Client: The target is a DUF4015 domain-containing protein from a marine sediment metagenome.

Target sequence: MNSPDWYSPDSIDYSSSQIIWLMPHLQDIKTGFWPPRHSEVGYSGSSKGRVINKEAKFTKPCIVAAELEVKIEKQGLDGILLEYIYSNPQNYYENVQHVANALRVPTDEIFQRMRKTLERMTQ

Starting antibody Fv, numbered sequentially along each chain: VH: EVQLVESGGGLVQPGGSLRLSCAASGFTLSDYAMHWVRQAPGKGLEWVAYIRLKGSGTSYADSVKGRFTISADTSKNTAYLQMNSLRAEDTAVYYCARQDDLLFLPFDYWGQGTLVTVSS VL: DIQMTQSPSSLSASVGDRVTITCRASQSNIYTLAWYQQKPGKAPKLLIYSASTLQSGVPSRFSGSRSGTDFTLTISSLQPEDFATYYCQQMNFSSPRWTFGQGTKVEIK

Modelled complex:
């Protein structure tokens, strides 16, 4: 089991790795759904389903989502590009190429922009 | 001029322990993922472990889980691999490698390797 | 686990030959692949990332391509310094995230 594949809501301090990990899940965590640990697929259903915990833990995901959205908004276009590029990791290189083509720049420039954007988002 | 220098390899008996070091220069260790990759004599490359200090953790190949521990010391800009309960099949050259994992890039810099021999 | 199968496991070629090495991923959920060159007694050297992008300083005779789960490294005109072992490496978001092919040794004919 690989530890970097999952973060608990209470462990979020918005490091660059955590920001990247959050991006594919942002729409779900906005509704209070936190991704299950990868070994927990049988506990409360699929990653699409949301189960209200009796301990009322859903407000922490919504707070994390709101804080992340503020960080994205502060970056302007670079935040939009970062959210697009990292929203579906299986398409990462395709998304980078699409952005590079749209902006008419080499992919290396997109990599540099994303690294700088992540650094700014961590404060 | 990014550089990685491994050290700490040697001859050890089965069941023994070694600690490998990977001294990094030309970049800040905590900004990257650091990996150990091993290569048995005449064989291919096998990923062993990685560490990402900020907002990440550690991960290990199944073949070494519970026996090996990766760590790092940011004040020395050095990564470590503590190898316990060594077996003959752990005999290999051990490389450390750097990954810009935030950009999903592969291992762009490697050290020269350090040989670990586990033999009676 | 995702397996990377390289073919051939070895080949013999002459200077000036066009050489093609293939990696096949056992699953379609990998998102990218890298190619490394390794000479005896040396560490691997990154040649290609993102399946087709040359690393800085790598000669233009090297190229890479992808078709589905099949990845190809091509050396358009083999040079004396290209006799080495070549490894592919896949990356994906599931475990394992870093898997190497078994290698292809390119030998002088």
């Amino acid at each position: 089991m690989n530890s970097p594949d999952w973060y608990s809501p209470d462990s979020i301090d918005y490091s660059s790795s955590q920001i990247i990990w959050l991006m594919p899940h942002l729409q779900d965590i906005k509704t209070g759904f936190w991704p299950p640990r990868h070994s927990e697929v049988g506990y409360s259903g699929s990653s699409k389903g949301r189960v209200i915990n009796k301990e009322a833990k859903f407000t922490k995901p919504c707070i994390v989502a709101a804080e992340l959205e503020v960080k994205i908004e502060k970056q302007g276009l670079d935040g939009i590009l970062l959210e697009y590029i990292y929203s579906n990791p299986q398409n990462y290189y395709e998304n980078v190429q699409h952005v590079a083509n749209a902006l008419r720049v080499p992919t290396d420039e997109i990599f540099q922009r994303m690294r700088k954007t992540l650094e700014r988002m961590t404060q | 001029e990014v550089q990685l220098v491994e050290s700490g390899g040697g001859l050890v008996q089965p069941g023994g322990s070694l600690r490998l070091s990977c001294a990094a220069s030309g970049f800040t260790l905590s900004d990257y993922a650091m990996h150990w990759v091993r290569q048995a004599p005449g064989k291919g490359l096998e990923w062993v472990a990685y560490i990402r200090l900020k907002g990440s953790g550690t991960s290990y190949a199944d073949s070494v889980k519970g026996r090996f521990t990766i760590s790092a010391d940011t004040s020395k800009n050095t990564a470590y691999l503590q190898m316990n309960s060594l077996r003959a099949e752990d005999t290999a050259v051990y490389y450390c490698a750097r990954q810009d994992d935030l950009l999903f890039l592969p291992f762009d810099y490697w050290g020269q390797g350090t040989l670990v021999t586990v033999s009676s | 686990d995702i397996q990377m199968t390289q073919s051939p496991s070895s080949l013999s070629a002459s200077v000036g030959d066009r050489v093609t090495i293939t990696c096949r991923a056992s699953q379609s959920n990998i998102y990218t692949l890298a190619w490394y060159q390794q000479k005896p007694g040396k560490a691997p050297k990154l040649l290609i990332y993102s399946a087709s992008t040359l690393q800085s300083g790598v000669p233009s005779r090297f190229s890479g391509s992808r078709s589905g789960t099949d990845f190809t490294l091509t050396i358009s005109s083999l040079q004396p310094e290209d006799f080495a072992t070549y490894y592919c490496q896949q990356m994906n978001f599931s475990s394992p995230r870093w898997t190497f092919g078994q290698g292809t040794k390119v030998e002088i004919k």

Consultant: Every structure and binding effect here is a model's prediction, and none is an experimental finding.

Client: What does VH Leu103 to Val do?

Consultant: The leucine rests against target Phe111, and its backbone hydrogen-bonds to target Tyr92. The substitution is computed to be strongly unfavorable. The mutant cannot be placed reliably on the target, so I can only infer that the shorter, beta-branched valine fits this site poorly.

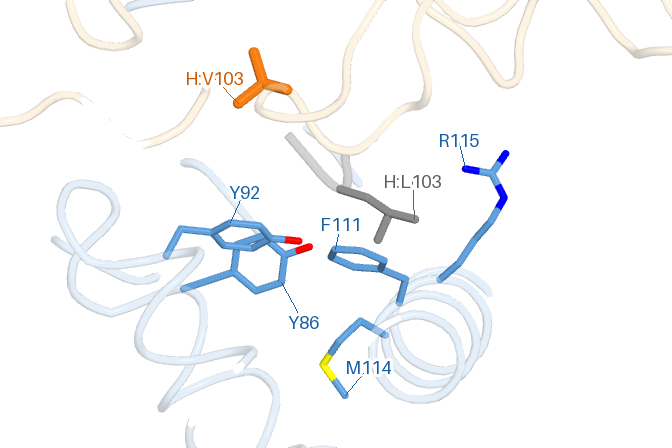
VH Leu103 to Val is overlaid on the earlier pose, with the old side chain gray, the new one orange, and target Tyr92, Phe111 and Met114 blue. Dashes in these pictures mark polar contacts in a single prediction; the text follows the consensus of the predictions, so the two can differ.

Client: And VH Tyr32 to Asp?

Consultant: This tyrosine lies against target Arg115. Replacing it is computed to be highly unfavorable, and no dependable binding geometry emerges. Although aspartate could in principle pair with arginine, it may be too short to replace the broad contact of a ring.

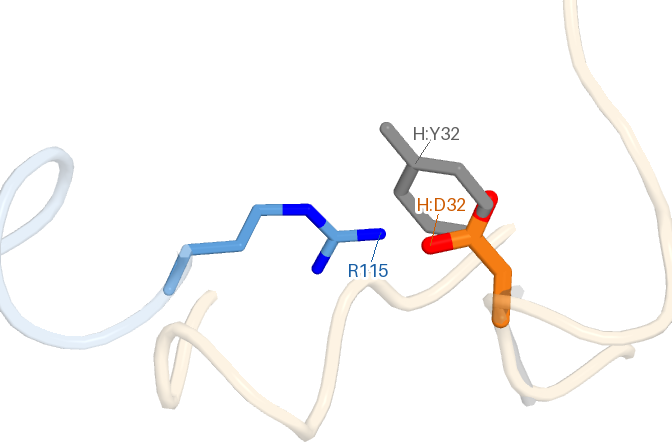
VH Tyr32 to Asp is overlaid on the earlier pose beside target Arg115.

Client: What about VH Ser56 to Gln?

Consultant: The serine only grazes target Pro4, Tyr7 and Ser17. The change is computed to be about neutral, so the starting design remains the running best. Glutamine finds no lasting contact, which probably explains the lack of effect.

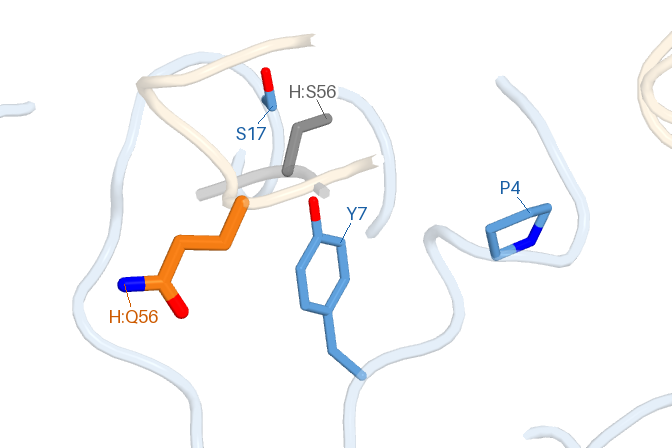
VH Ser56 to Gln appears with target Pro4, Tyr7 and Ser17.

Client: Suppose a mutant combines VH Phe104 to Tyr, VL Thr32 to Tyr and VL Ser50 to Phe.

Consultant: VH Phe104 sits among target Ile20, Tyr86, Pro89 and Tyr92, and its backbone hydrogen-bonds to target Tyr93, which both VL residues touch. The trio is computed to be favorable and becomes the running best.

VH Tyr104 retains target Ile20, Tyr86 and Tyr92. VL Tyr32 meets target Tyr92 and hydrogen-bonds to the backbone of Pro89, while VL Phe50 covers target Tyr92, Tyr93 and Phe111. VL Thr53 also gains a hydrogen bond to target Tyr93. The added rings plausibly bury more of this aromatic patch, but no single substitution can take the credit.

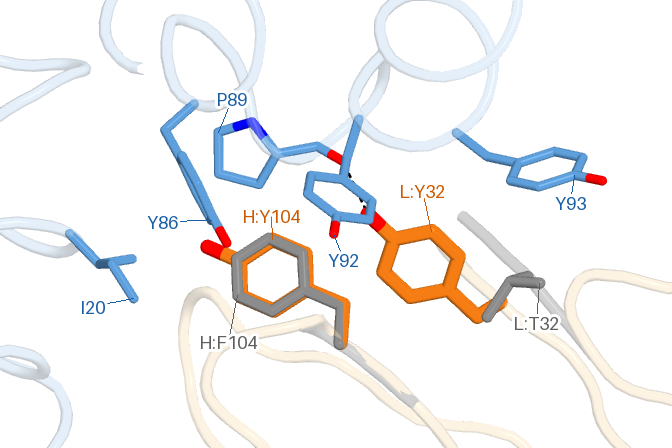
VH Phe104 to Tyr and VL Thr32 to Tyr appear with target Ile20, Tyr86, Pro89, Tyr92 and Tyr93.

Client: How about VH Asp101 to Lys, VH Leu103 to Asp and VL Tyr32 to Lys?

Consultant: VH Asp101 brushes target Ser17, VH Leu103 engages target Tyr92 and Phe111, and VL Tyr32 holds target Pro89 and Tyr92. This mutant is computed to be very unfavorable, with no trustworthy placement. Burying charges against an aromatic surface is a likely cost.

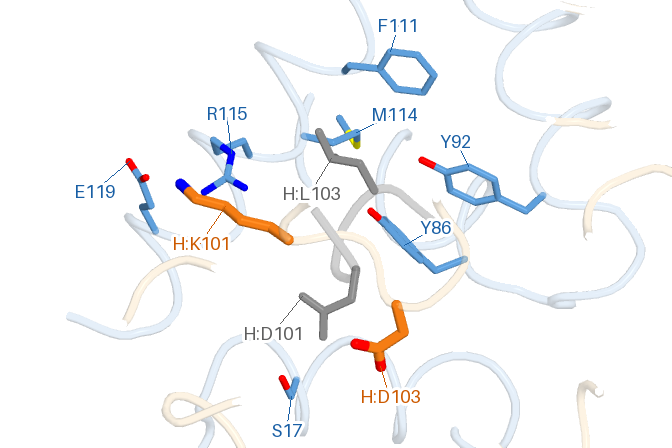
VH Leu103 to Asp and VH Asp101 to Lys are overlaid on the earlier pose near target Ser17, Tyr92 and Phe111.

Client: What does VL Tyr32 to Arg do alone?

Consultant: The tyrosine leans on target Tyr92 and bonds to the backbone of target Pro89. Arginine is computed to be strongly unfavorable. The hydrogen bond survives and VL Tyr49 picks up target Phe111, but the packing against Tyr92 disappears, suggesting that the ring matters beyond the bond.

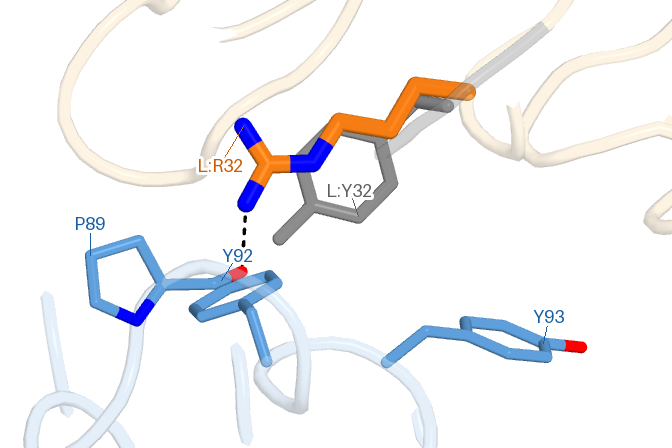
VL Tyr32 to Arg is shown with target Pro89, Tyr92 and Tyr93.

Client: And VH Tyr104 to Trp, VL Tyr31 to His and VL Phe50 to Tyr together?

Consultant: VH Tyr104 contacts target Ile20, Tyr86 and Tyr92; VL Tyr31 touches target Gln90; VL Phe50 spans target Tyr92, Tyr93 and Phe111. The combination is computed to be highly unfavorable. There is no reliable complex to explain why, though ring size and polarity may matter as much as aromatic character.

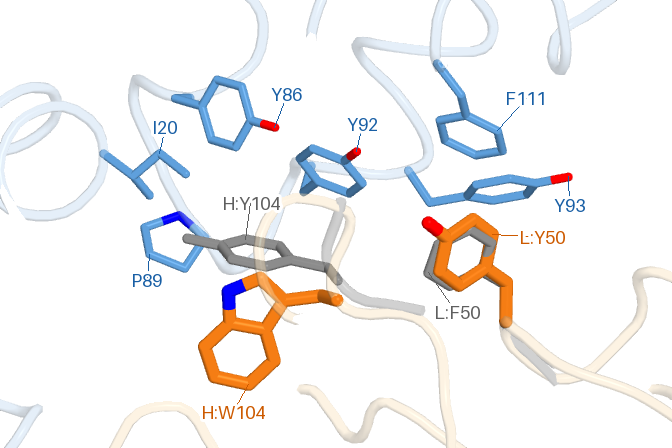
VH Tyr104 to Trp and VL Phe50 to Tyr are overlaid on the earlier pose near target Tyr86, Tyr92, Tyr93 and Phe111.

Client: What about VH Tyr104 to Leu?

Consultant: That ring nestles against target Ile20, Tyr86 and Tyr92. Exchanging it is computed to be unfavorable by a wide margin. Leucine keeps only Tyr92, and apparently lacks the reach and flat face to bridge these residues.

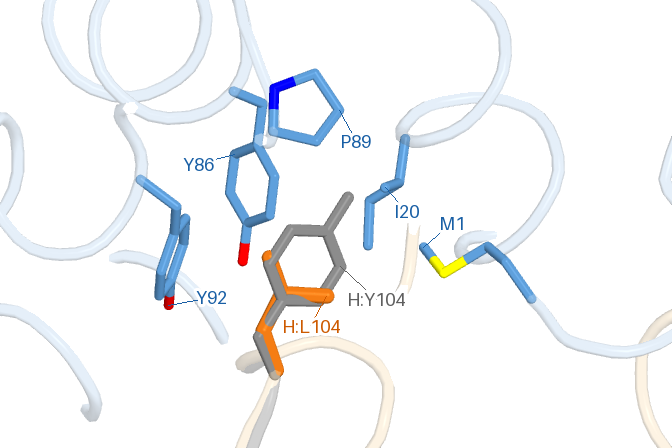
VH Tyr104 to Leu appears with target Ile20, Tyr86 and Tyr92.

Client: How do VH Gly55 to Met, VH Leu102 to Trp and VL Ser94 to Lys fare?

Consultant: The glycine backbone bonds to target Tyr7. The leucine lies on target Ser16, Ser17 and Ile20, with a backbone bond to Tyr86, and the serine skims target Asp5. Together the substitutions are computed to be strongly unfavorable.

VH Met55 reaches target Pro4 and Ser17, VH Trp102 extends to target Arg115 and Leu118, and VL Lys94 finds no stable partner. The antibody shifts, and VH Lys54 loses its backbone bond to target Ser17. The extra bulk may make its contacts at the expense of the overall fit.

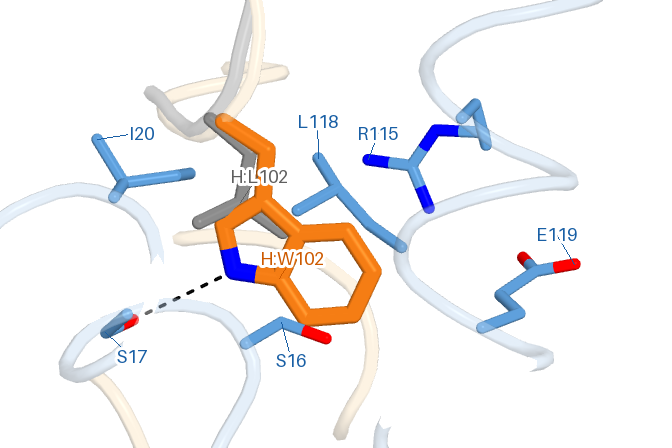
VH Leu102 to Trp is shown with target Ser16, Ser17, Ile20, Arg115 and Leu118.

Client: And VH Gly57 to Asp?

Consultant: This glycine has no persistent contact with the target. Aspartate is computed to be favorable and joins the running best. It hydrogen-bonds to target Tyr7, while the backbone bonds from VH Lys54 to target Ser17 and VH Gly55 to target Tyr7 are lost. A carboxylate is a good acceptor and may anchor the loop better.

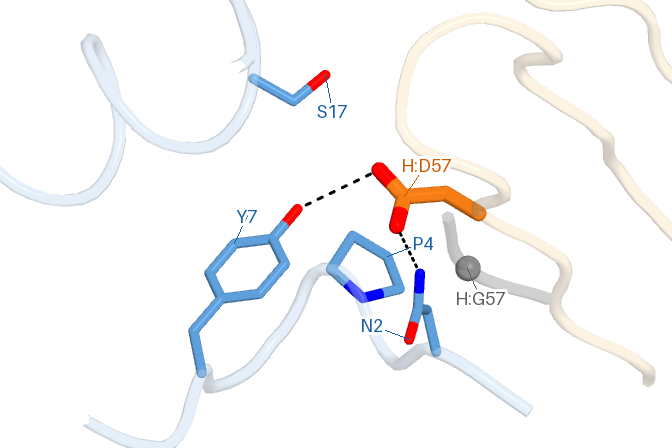
VH Gly57 to Asp appears with target Asn2, Pro4, Tyr7 and Ser17.

Client: Consider VH Asp57 to Ser, VH Leu103 to Trp and VL Phe50 to Leu.

Consultant: On the target, the aspartate bonds to Tyr7, the leucine engages Tyr92 and Phe111, and the phenylalanine now covers Tyr92 and Tyr93. The set is computed to be very unfavorable and yields no credible pose. Crowding by tryptophan or lost contacts at the other sites could each contribute.

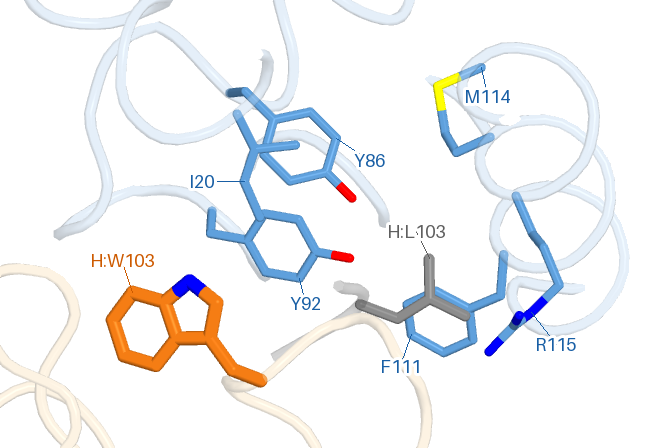
VH Leu103 to Trp is overlaid on the earlier pose near target Tyr92, Phe111 and Met114.

Client: What does VH Ser56 to Gln do in the running best?

Consultant: Here the serine just brushes target Asn2. The substitution is computed to be favorable and is carried forward. Glutamine lies against target Met1 and forms a backbone-to-backbone hydrogen bond with Asn2. Since it is neutral in the starting design, the intervening changes, perhaps the neighboring VH Asp57, seem to position it near the target's N-terminus.

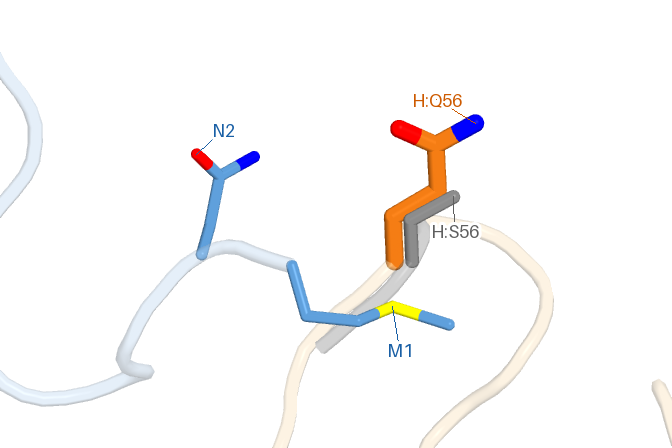
VH Ser56 to Gln is shown with target Met1 and Asn2.

Client: How about VH Leu103 to Phe?

Consultant: The leucine still touches target Phe111 and bonds through its backbone to target Tyr92. Phenylalanine is computed to be highly unfavorable. It keeps both and adds target Met114 and Arg115, but the antibody moves. Despite new VL contacts, VH Tyr32, Gly55 and Gln56 let go of target Arg115, Asn2 and Met1, respectively. The larger ring probably disturbs how VH seats.

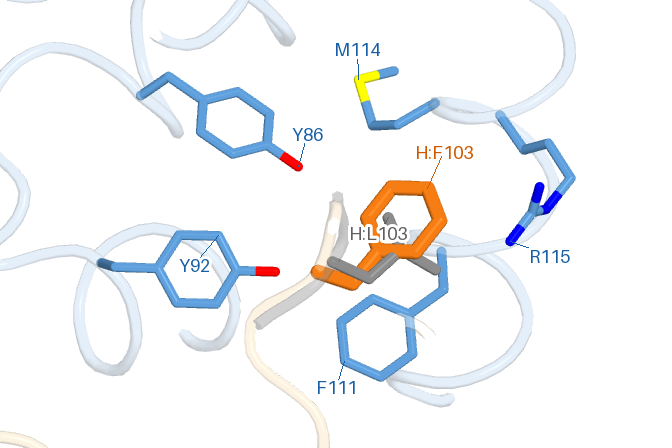
VH Leu103 to Phe appears with target Tyr92, Phe111, Met114 and Arg115.

Client: And VH Asp57 to Ser by itself?

Consultant: The aspartate now rests on target Pro4 and Tyr7 and hydrogen-bonds to Tyr7 and Ser17. This substitution is computed to be unfavorable. Serine merely grazes target Ser3, Pro4 and Tyr7, and VH Tyr32, VH Gln56 and VL Arg97 lose packing. The carboxylate likely ties the target's N-terminal loop and nearby helix to the antibody in a way that serine cannot.

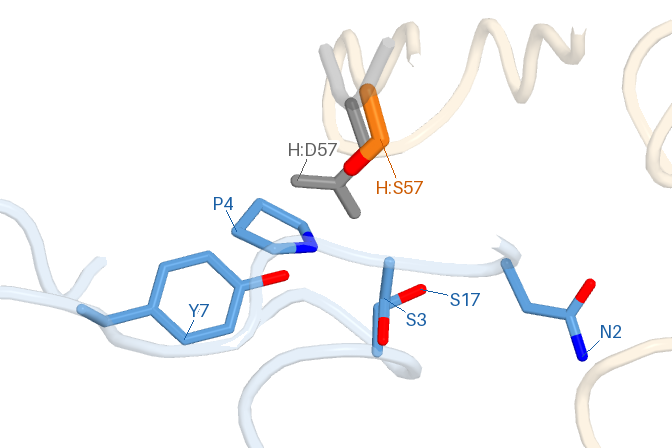
VH Asp57 to Ser is shown with target Ser3, Pro4, Tyr7 and Ser17.

Client: What about VH Leu103 to Ile?

Consultant: The leucine's partners remain target Tyr92 and Phe111. Its isomer is computed to be strongly unfavorable. Both contacts persist, so they do not explain the result, but VH Gly55 and Gln56 lose their hold on the target's N-terminus. Taken with valine and phenylalanine, this suggests that leucine's exact shape matters.

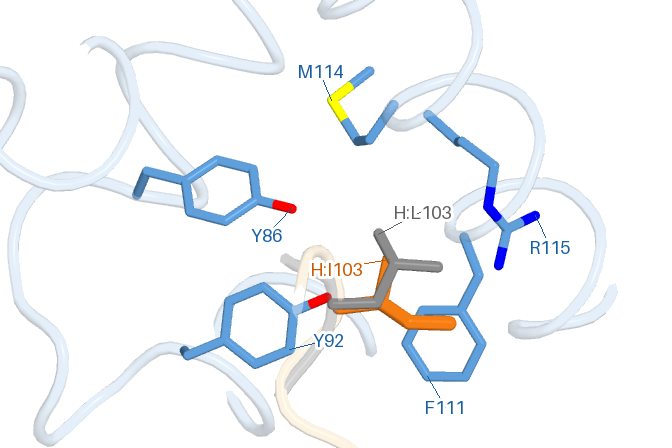
VH Leu103 to Ile appears with target Tyr86, Tyr92 and Phe111.

Client: What happens with VH Tyr50 to Val, VH Leu102 to Ser and VL Thr53 to Tyr?

Consultant: VH Tyr50 touches target Pro4. VH Leu102 covers target Ser16, Ser17, Ile20 and Leu118, with a backbone bond to Tyr86, and VL Thr53 bonds to target Tyr93. The mutant is computed to be very unfavorable. It docks differently, with both new VH residues disengaged and VL Tyr53 bonding to the backbone of target Glu73 and Gly76. Shrinking the VH side chains may remove support for the original orientation.

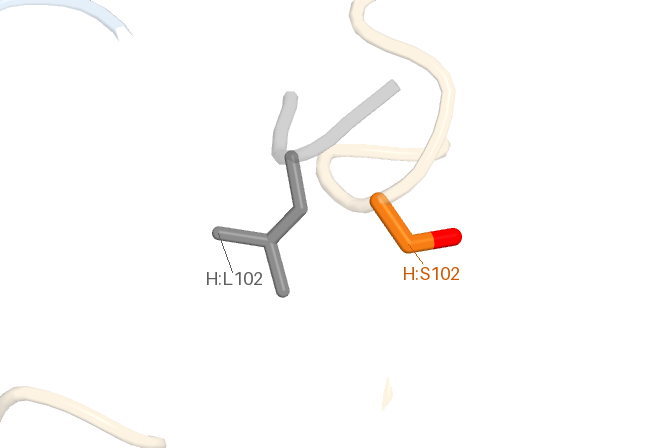
VH Leu102 to Ser is shown with the old binder overlaid on the new pose and no target residue near enough to draw.

Client: Which design is best overall?

Consultant: It carries VH Ser56 to Gln, Gly57 to Asp and Phe104 to Tyr, plus VL Thr32 to Tyr and Ser50 to Phe. Relative to the start, it is computed to be strongly favorable.

Its sequence: VH: EVQLVESGGGLVQPGGSLRLSCAASGFTLSDYAMHWVRQAPGKGLEWVAYIRLKGQDTSYADSVKGRFTISADTSKNTAYLQMNSLRAEDTAVYYCARQDDLLYLPFDYWGQGTLVTVSS VL: DIQMTQSPSSLSASVGDRVTITCRASQSNIYYLAWYQQKPGKAPKLLIYFASTLQSGVPSRFSGSRSGTDFTLTISSLQPEDFATYYCQQMNFSSPRWTFGQGTKVEIK

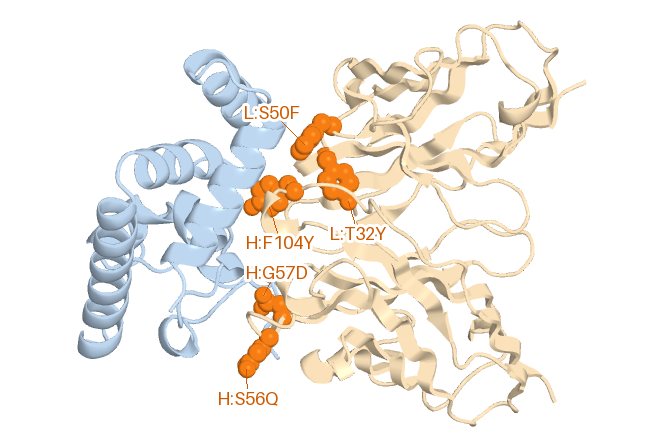
The final complex shows the target in pale blue, the binder in pale orange and the substituted side chains as orange spheres.

Client: What does this target want from a binder?

Consultant: The predictions favor a closely fitted hydrophobic center: VH Leu102 against target Ile20 and Leu118, VH Leu103 and Leu105 against target Phe111, and a tyrosine-sized ring at VH 104 spanning target Ile20, Tyr86 and Tyr92. They also favor VL Phe50 over target Tyr92 and Tyr93, and tyrosine over arginine at VL 32, although that tyrosine shows no steady contact in the final model.

Around the center, the target's N-terminal region suits VH Gln56 at Met1 and Asn2, and VH Asp57 accepting hydrogen bonds from Tyr7 and Ser17. Target Arg115 takes the ring of VH Tyr32 and a salt bridge from VH Asp100, while target Asp5 pairs with VL Arg97.

The predictions disfavor charges on the aromatic patch, aliphatic or charged replacements for contacting rings, bulk that shifts the antibody, and even conservative substitutions of VH Leu103.